# Binding the archaeal prefoldin alpha subunit with a small β-sheet

The starting design is a 94-residue minibinder that lays its β-sheet against the helices and an exposed strand of archaeal prefoldin subunit alpha.

Target: MQNNENKINESYVEAQILANQFQQLQEQLSLISNQINDISAQIEYLSDFNNVKENSKLFSQLLPGIFIKTKLENEKKLLINVGANVAVYRSIEEAKDMLLSKINEFKSIEENLKEQFLIVYNKLEEKQHEL

Starting binder: SRRRALRLRRAVVRMLLEDSEGTRLLQPSSIELDDDDDLDDLRARVQEQIRAARAQGLRPLRVRASGRDAEDDATYTIEFDPDGGGEAISETVR

Here is the predicted structure of the unmutated complex.
């Protein structure tokens, strides 16, 4: 009787731990999916920028929410910060390739999270059948 | 089901805008979606952003919205008619 009650209580605690892990993985998967979506949108905006004619007037962001009117030069060369206070000149196509590489990295992380999600899902299903 | 909890929670709106002097603004924005929201809710939210831009004197030149469903690894994109009433003119899924 008492040993059976202790086993049931331990199963409820284990199920709650698994449910918390399941929820955390759902949040992480949502965040990584949003990251991939955001980077995909950045690639599309680079394509939009590539179609803007030279000498066009643009509002360029000076600070968050604060824009300054600028004029696009004839050469569409981007200065990109690649870390360690190093900036490099890149073409629009090179920048799109860099962002595609980042998408592939995030998709790899997403696949690992999906694997962990399935493991926790199966453990949670198994524990719920025991209750 | 638990797999349905992996559904898209936001869409990214990309608008190319132009003021009265011909100065252009390229700025993405996001729309947070509830679990019950569908494509019609997304369209209504985008149309609201188009109307807000026009009220501020910004002419939309191109409007697109996109979202990703990670479970199916599918991205949908809707292009809106910037001149009409903001009606959808194409939809793609990748």

Binder strand 2 pairs with the target's backbone at K57 and F59, while binder L26 and P28 rest against target Y45. Strands 1, 3 and 4 meet the target's helices, where binder R10, R62 and R68 form salt bridges with target D38, D48 and E110, respectively.

All structures and binding outcomes here are computed, and none is measured. Every substitution is in the binder, and each mutant is built on and compared with the reference, the best design up to that point.

## The paired strand and the aromatic contacts

Q: Does R24->L + R68->Y reduce predicted binding?

A: No, it increases it, and this mutant becomes the reference. L24 keeps the backbone pairing. Y68 gives up arginine's salt bridge but lies against target S33, I36, N37, K107 and E110, hydrogen-bonding to N37 and E110. Binder T75 also gains a hydrogen bond to target S40. The ring plausibly suits this partly polar surface, though neither substitution is tested alone.

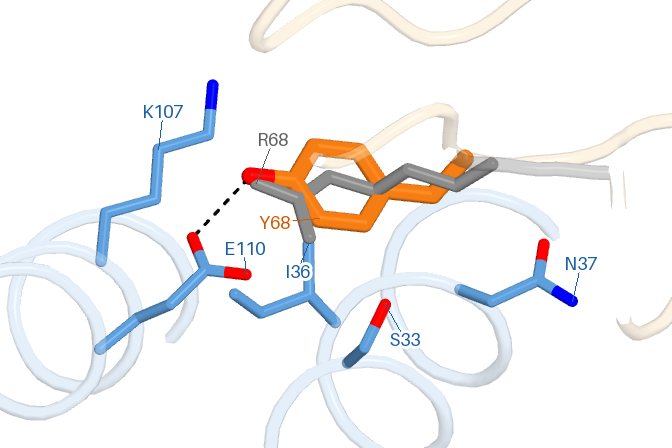
R68->Y beside target S33, I36, N37, K107 and E110, with the old side chain gray, the new one orange and target residues blue. Each close-up shows one of several predicted models, with close polar atoms joined by dashes; the discussion ignores those that don't recur across predictions.

Q: Does L24->V improve predicted binding?

A: No, it makes it worse. Valine preserves the strand pairing and adds contact with target V52 and L58, but binder E21 loses its backbone hydrogen bond to target K57. The contacts give no clear explanation.

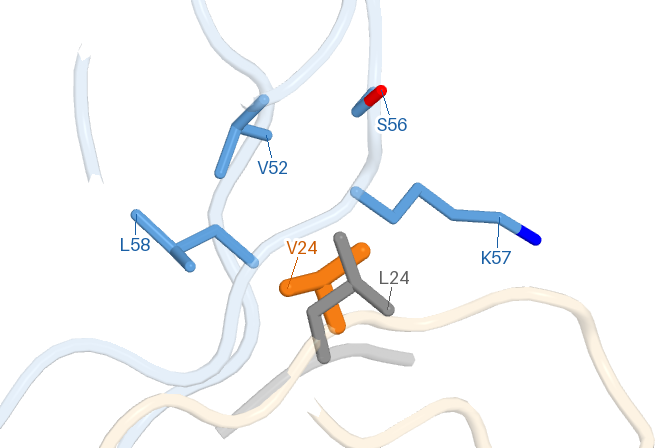
L24->V near target V52, K57 and L58.

Q: Is P28->D a predicted gain, loss or wash?

A: A large loss. Proline leans on target Y45, whereas aspartate hardly reaches it. A short, charged side chain probably covers the aromatic ring poorly, and a new salt bridge from binder R64 to target E44 does not compensate.

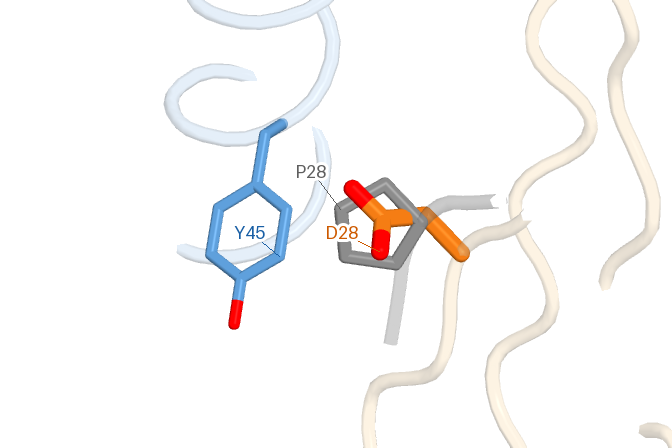
P28->D beside target Y45.

Q: Suppose L25->I + R62->H were present. Would the modelled binder be poorer?

A: Yes. L25 touches target F59 and F67, but isoleucine, branching closer to the backbone, reaches only F59. The shorter, mostly neutral H62 loses the salt bridge to target D48, and binder T75 leaves target S40. Either substitution could be responsible.

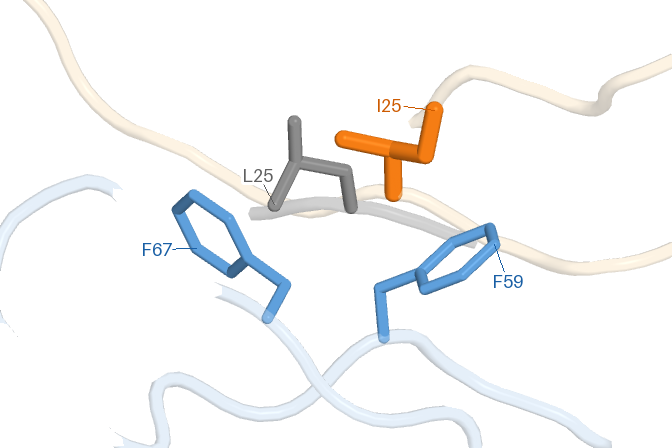
L25->I beside target F59 and F67.

Q: Would L26->A hurt how the binder holds the target?

A: Yes, it is predicted to hurt. In the reference, L26 nestles against target Y45, D48 and F49, with a backbone hydrogen bond to Y45. Alanine keeps only nonpolar contact with Y45, so its methyl group is probably too small for this site.

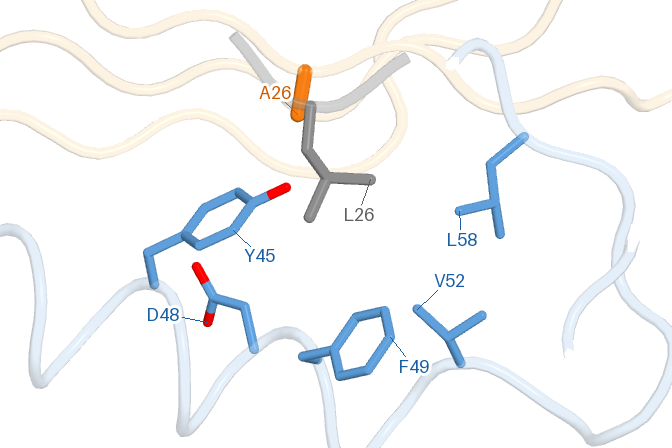
L26->A among target Y45, D48 and F49.

Q: Does Y68->F reduce predicted binding?

A: Yes. Without the hydroxyl, the ring still meets target S33, I36 and E110, but loses N37, K107 and its hydrogen bonds. Binder D73 also loses its salt bridge to target K107. The hydroxyl likely helps seat this end of the sheet.

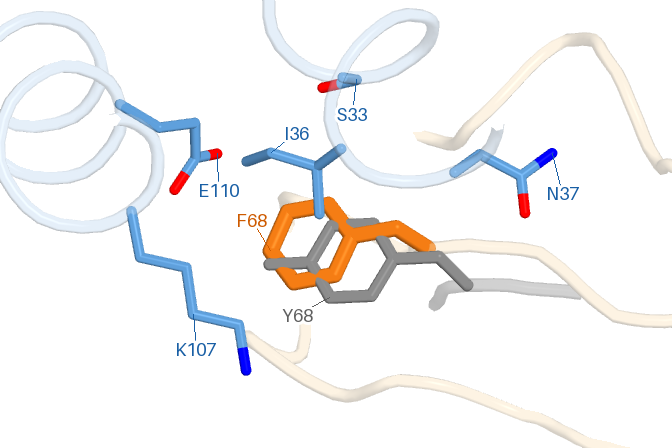
Y68->F beside target S33, I36, N37, K107 and E110.

Q: Does A11->K + L26->V improve predicted binding?

A: No, it makes it worse. Position 11, on strand 1, only grazes target N37 with either residue. V26 retains target Y45 but loses D48 and F49, and binder P28 slips off Y45. This echoes the alanine result, although a cost from lysine cannot be excluded.

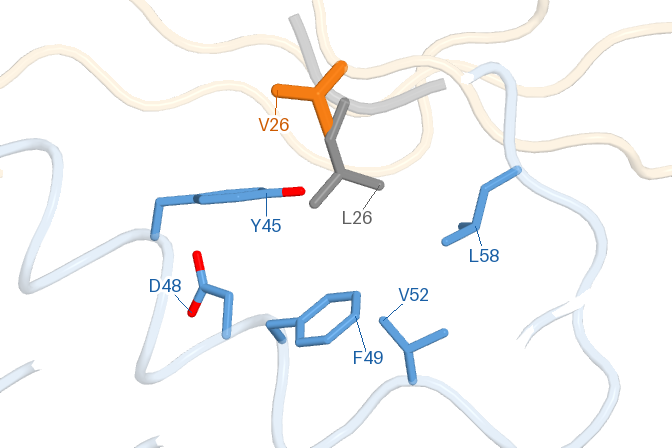
L26->V among target Y45, D48 and F49.

Q: Is E21->R + L24->I a predicted gain, loss or wash?

A: A large loss. Loop residue E21 has a salt bridge to target K69 and a backbone hydrogen bond to K57, while arginine makes no lasting contact. I24 stays paired and adds target V52 and L58, but binder R62 loses target D48. Placing positive charge near lysines is a plausible cause, though isoleucine may contribute.

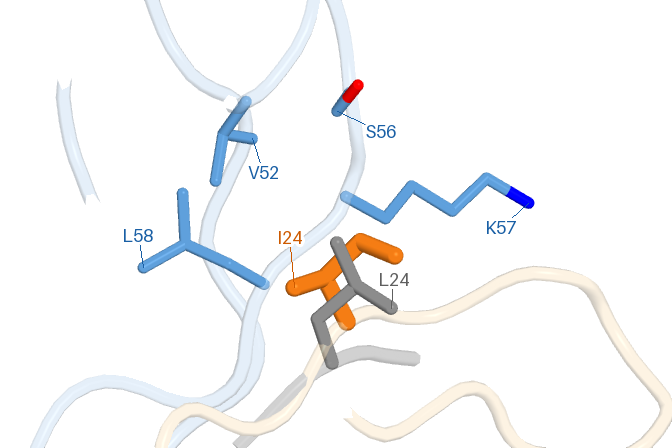
L24->I near target V52, K57 and L58.

## Strands 3 and 4 against the helices

Q: Suppose S66->T + D73->S were present. Would the modelled binder be poorer?

A: No, it is better, and becomes the reference. S66 only skims the target, whereas threonine, with its extra methyl, settles against target S40 and A41. S73 trades a salt bridge with target K107 for a backbone hydrogen bond and removes a negative charge near target E110. Closer fit, reduced repulsion or both may account for the gain.

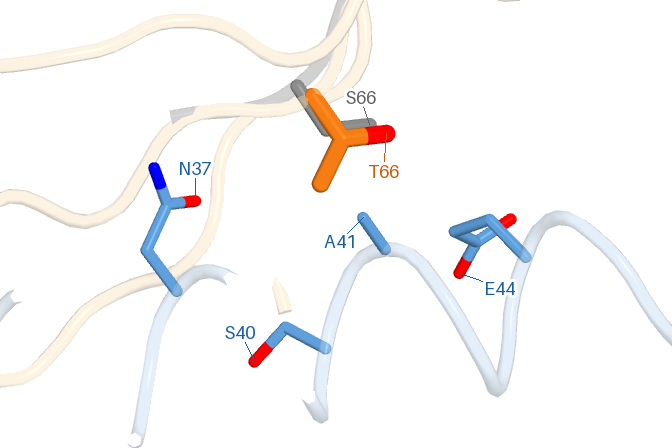
S66->T near target N37, S40, A41 and E44.

Q: Would T77->N hurt binding?

A: No real effect is predicted. Asparagine makes fuller contact with target E44 than threonine does, but with no evident benefit, so the reference keeps T77.

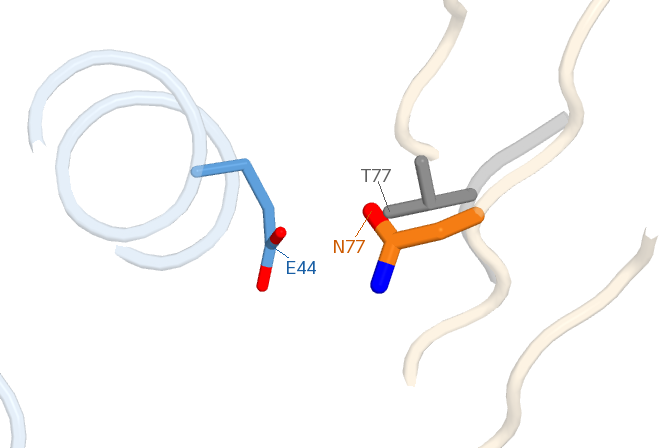
T77->N beside target E44.

Q: Does Y68->F + T75->R reduce predicted binding?

A: Yes, greatly. F68 retains only target S33. R75 abandons threonine's hydrogen bond to target S40, reaching instead to I36 and forming a salt bridge with E110. Binder T66 and A70 lose contacts too. The long arginine may intrude on the ring's site, but phenylalanine already carries a predicted cost by itself.

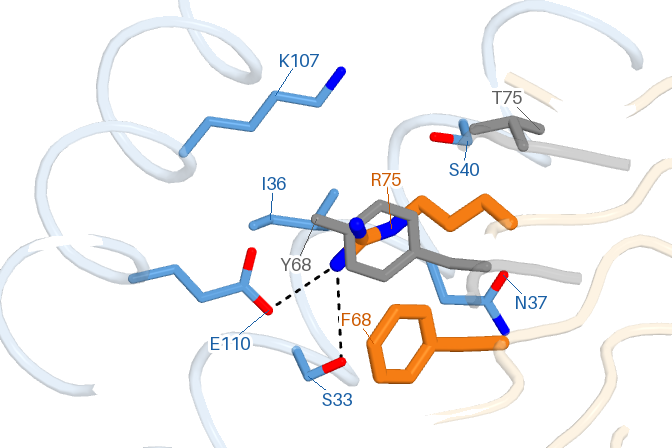
Y68->F + T75->R near target S33, I36, S40 and E110.

## Strands 1 and 2, from the helical face to the strand edge

Q: Does P28->M improve predicted binding?

A: Yes, and this mutant becomes the reference. Methionine keeps proline's contact with target Y45 and extends to A41, while binder R14 and T66 gain polar bonds to target E44. A longer, flexible nonpolar chain probably covers this patch better, consistent with the aspartate result.

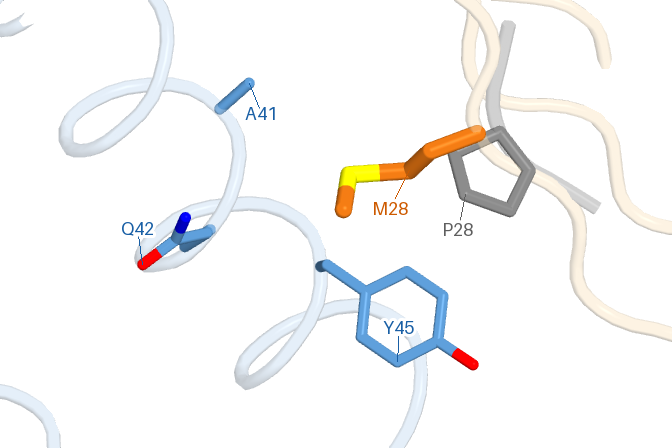
P28->M beside target A41, Q42 and Y45.

Q: Is D19->H + L24->E a predicted gain, loss or wash?

A: A large loss, and the model cannot place the binder reliably. In the reference, D19 touches target F59 and L24 pairs with the target's strand. Glutamate may be unwelcome near nonpolar target V52 and L58, but without dependable contacts the cause remains open.

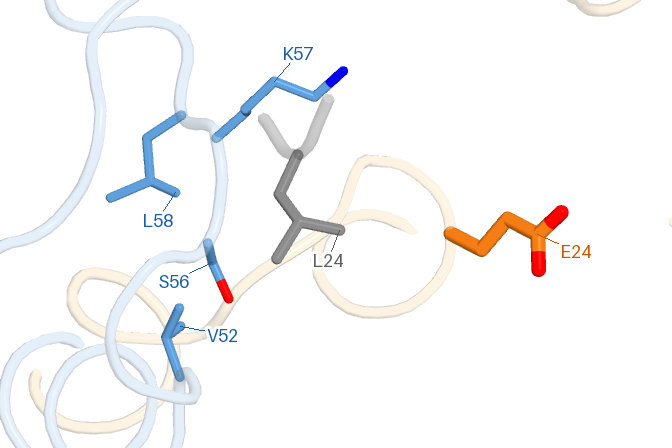
L24->E, laid onto the reference's pose, near target V52, K57 and L58.

Q: Suppose L24->W + M28->T were present. Would the modelled binder be poorer?

A: Yes, much poorer. W24 stays paired and adds target V52 and L58. T28 keeps target Y45 but loses A41, and the bonds to target E44 gained with methionine disappear. Shortening position 28 plausibly matters, as might tryptophan's bulk.

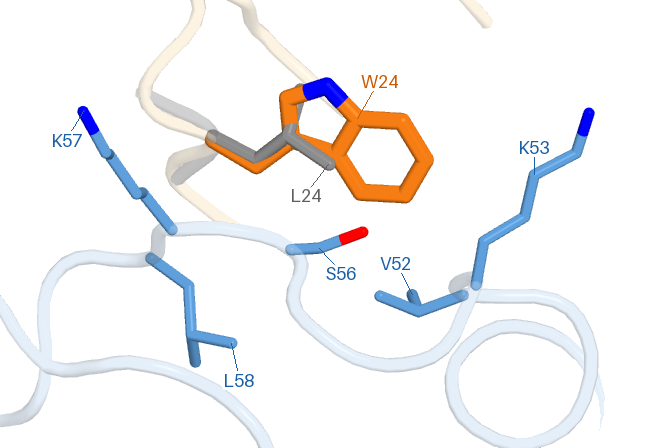
L24->W near target V52, K53, K57 and L58.

Q: Would R14->E + G67->E hurt binding?

A: Yes, it is predicted to hurt badly. R14 forms salt bridges with target E44 and D48; glutamate loses them and puts like charge near D48. Binder L26 also loses target D48 and F49. Position 67 only brushes target N37 either way, so charge reversal is the likelier cause, though replacing glycine could strain strand 3.

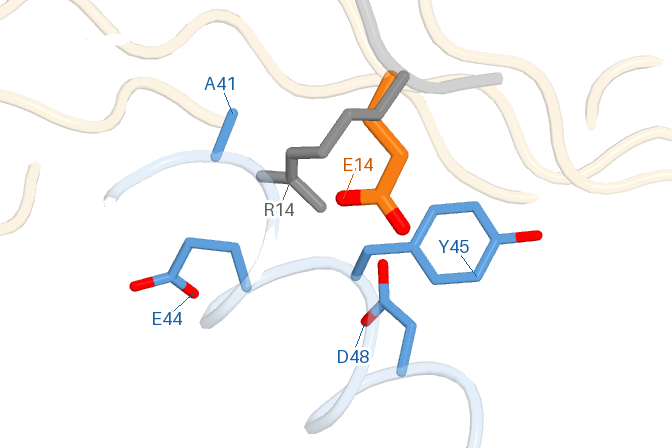
R14->E near target E44, Y45 and D48.

Q: Does L24->A reduce predicted binding?

A: Yes. The strand pairing survives, but binder E21 loses its hydrogen bond to target K57 and binder R62 its salt bridge to target D48. Leucine may support the neighbouring structure, since its own direct contacts do not explain the preference.

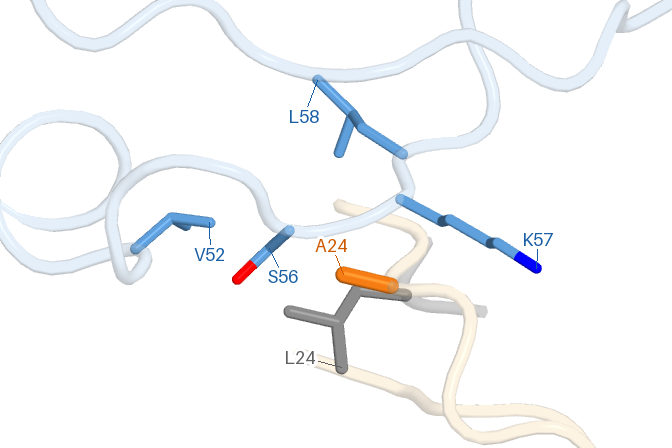
L24->A near target V52, K57 and L58.

## What the target wants

The best design carries R24->L + P28->M + S66->T + R68->Y + D73->S. It is predicted to bind far better than the start, with a confidently modelled interface.

Final binder: SRRRALRLRRAVVRMLLEDSEGTLLLQMSSIELDDDDDLDDLRARVQEQIRAARAQGLRPLRVRATGYDAEDSATYTIEFDPDGGGEAISETVR

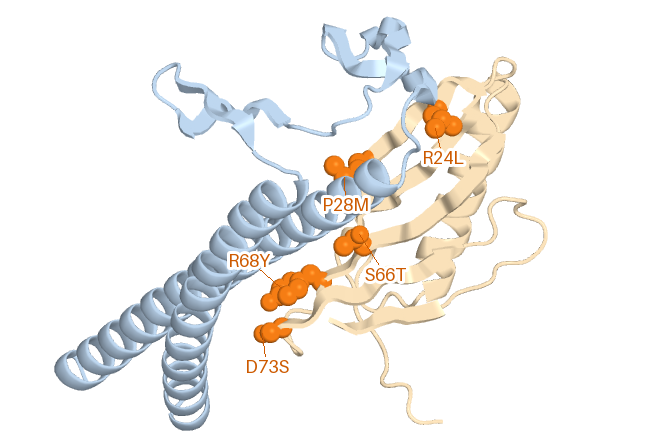
The final complex, with the target pale blue, the binder pale orange and side chains that differ from the start as orange spheres.

The predictions favor a strand paired with target K57 and F59, backed by nonpolar side chains. That means leucine at binder position 24, leucine at 26 to reach target Y45 and F49, and methionine at 28 to span target A41 and Y45. On the helices, they favor tyrosine at binder 68, offering both a ring and a hydroxyl.

Evidence from paired substitutions is less certain. It supports binder L25 against the target's phenylalanines, small polar T66, S73 and T75, and complementary charges: binder R14 and R62 facing target E44 and D48, and binder E21 facing target K69.

The predictions argue against shortening binder position 26, placing aspartate at 28, removing the hydroxyl at 68 or bringing like charges together. Extra contact alone is a poor guide, since every mutant that adds target V52 and L58 through a substitution at position 24 fares worse.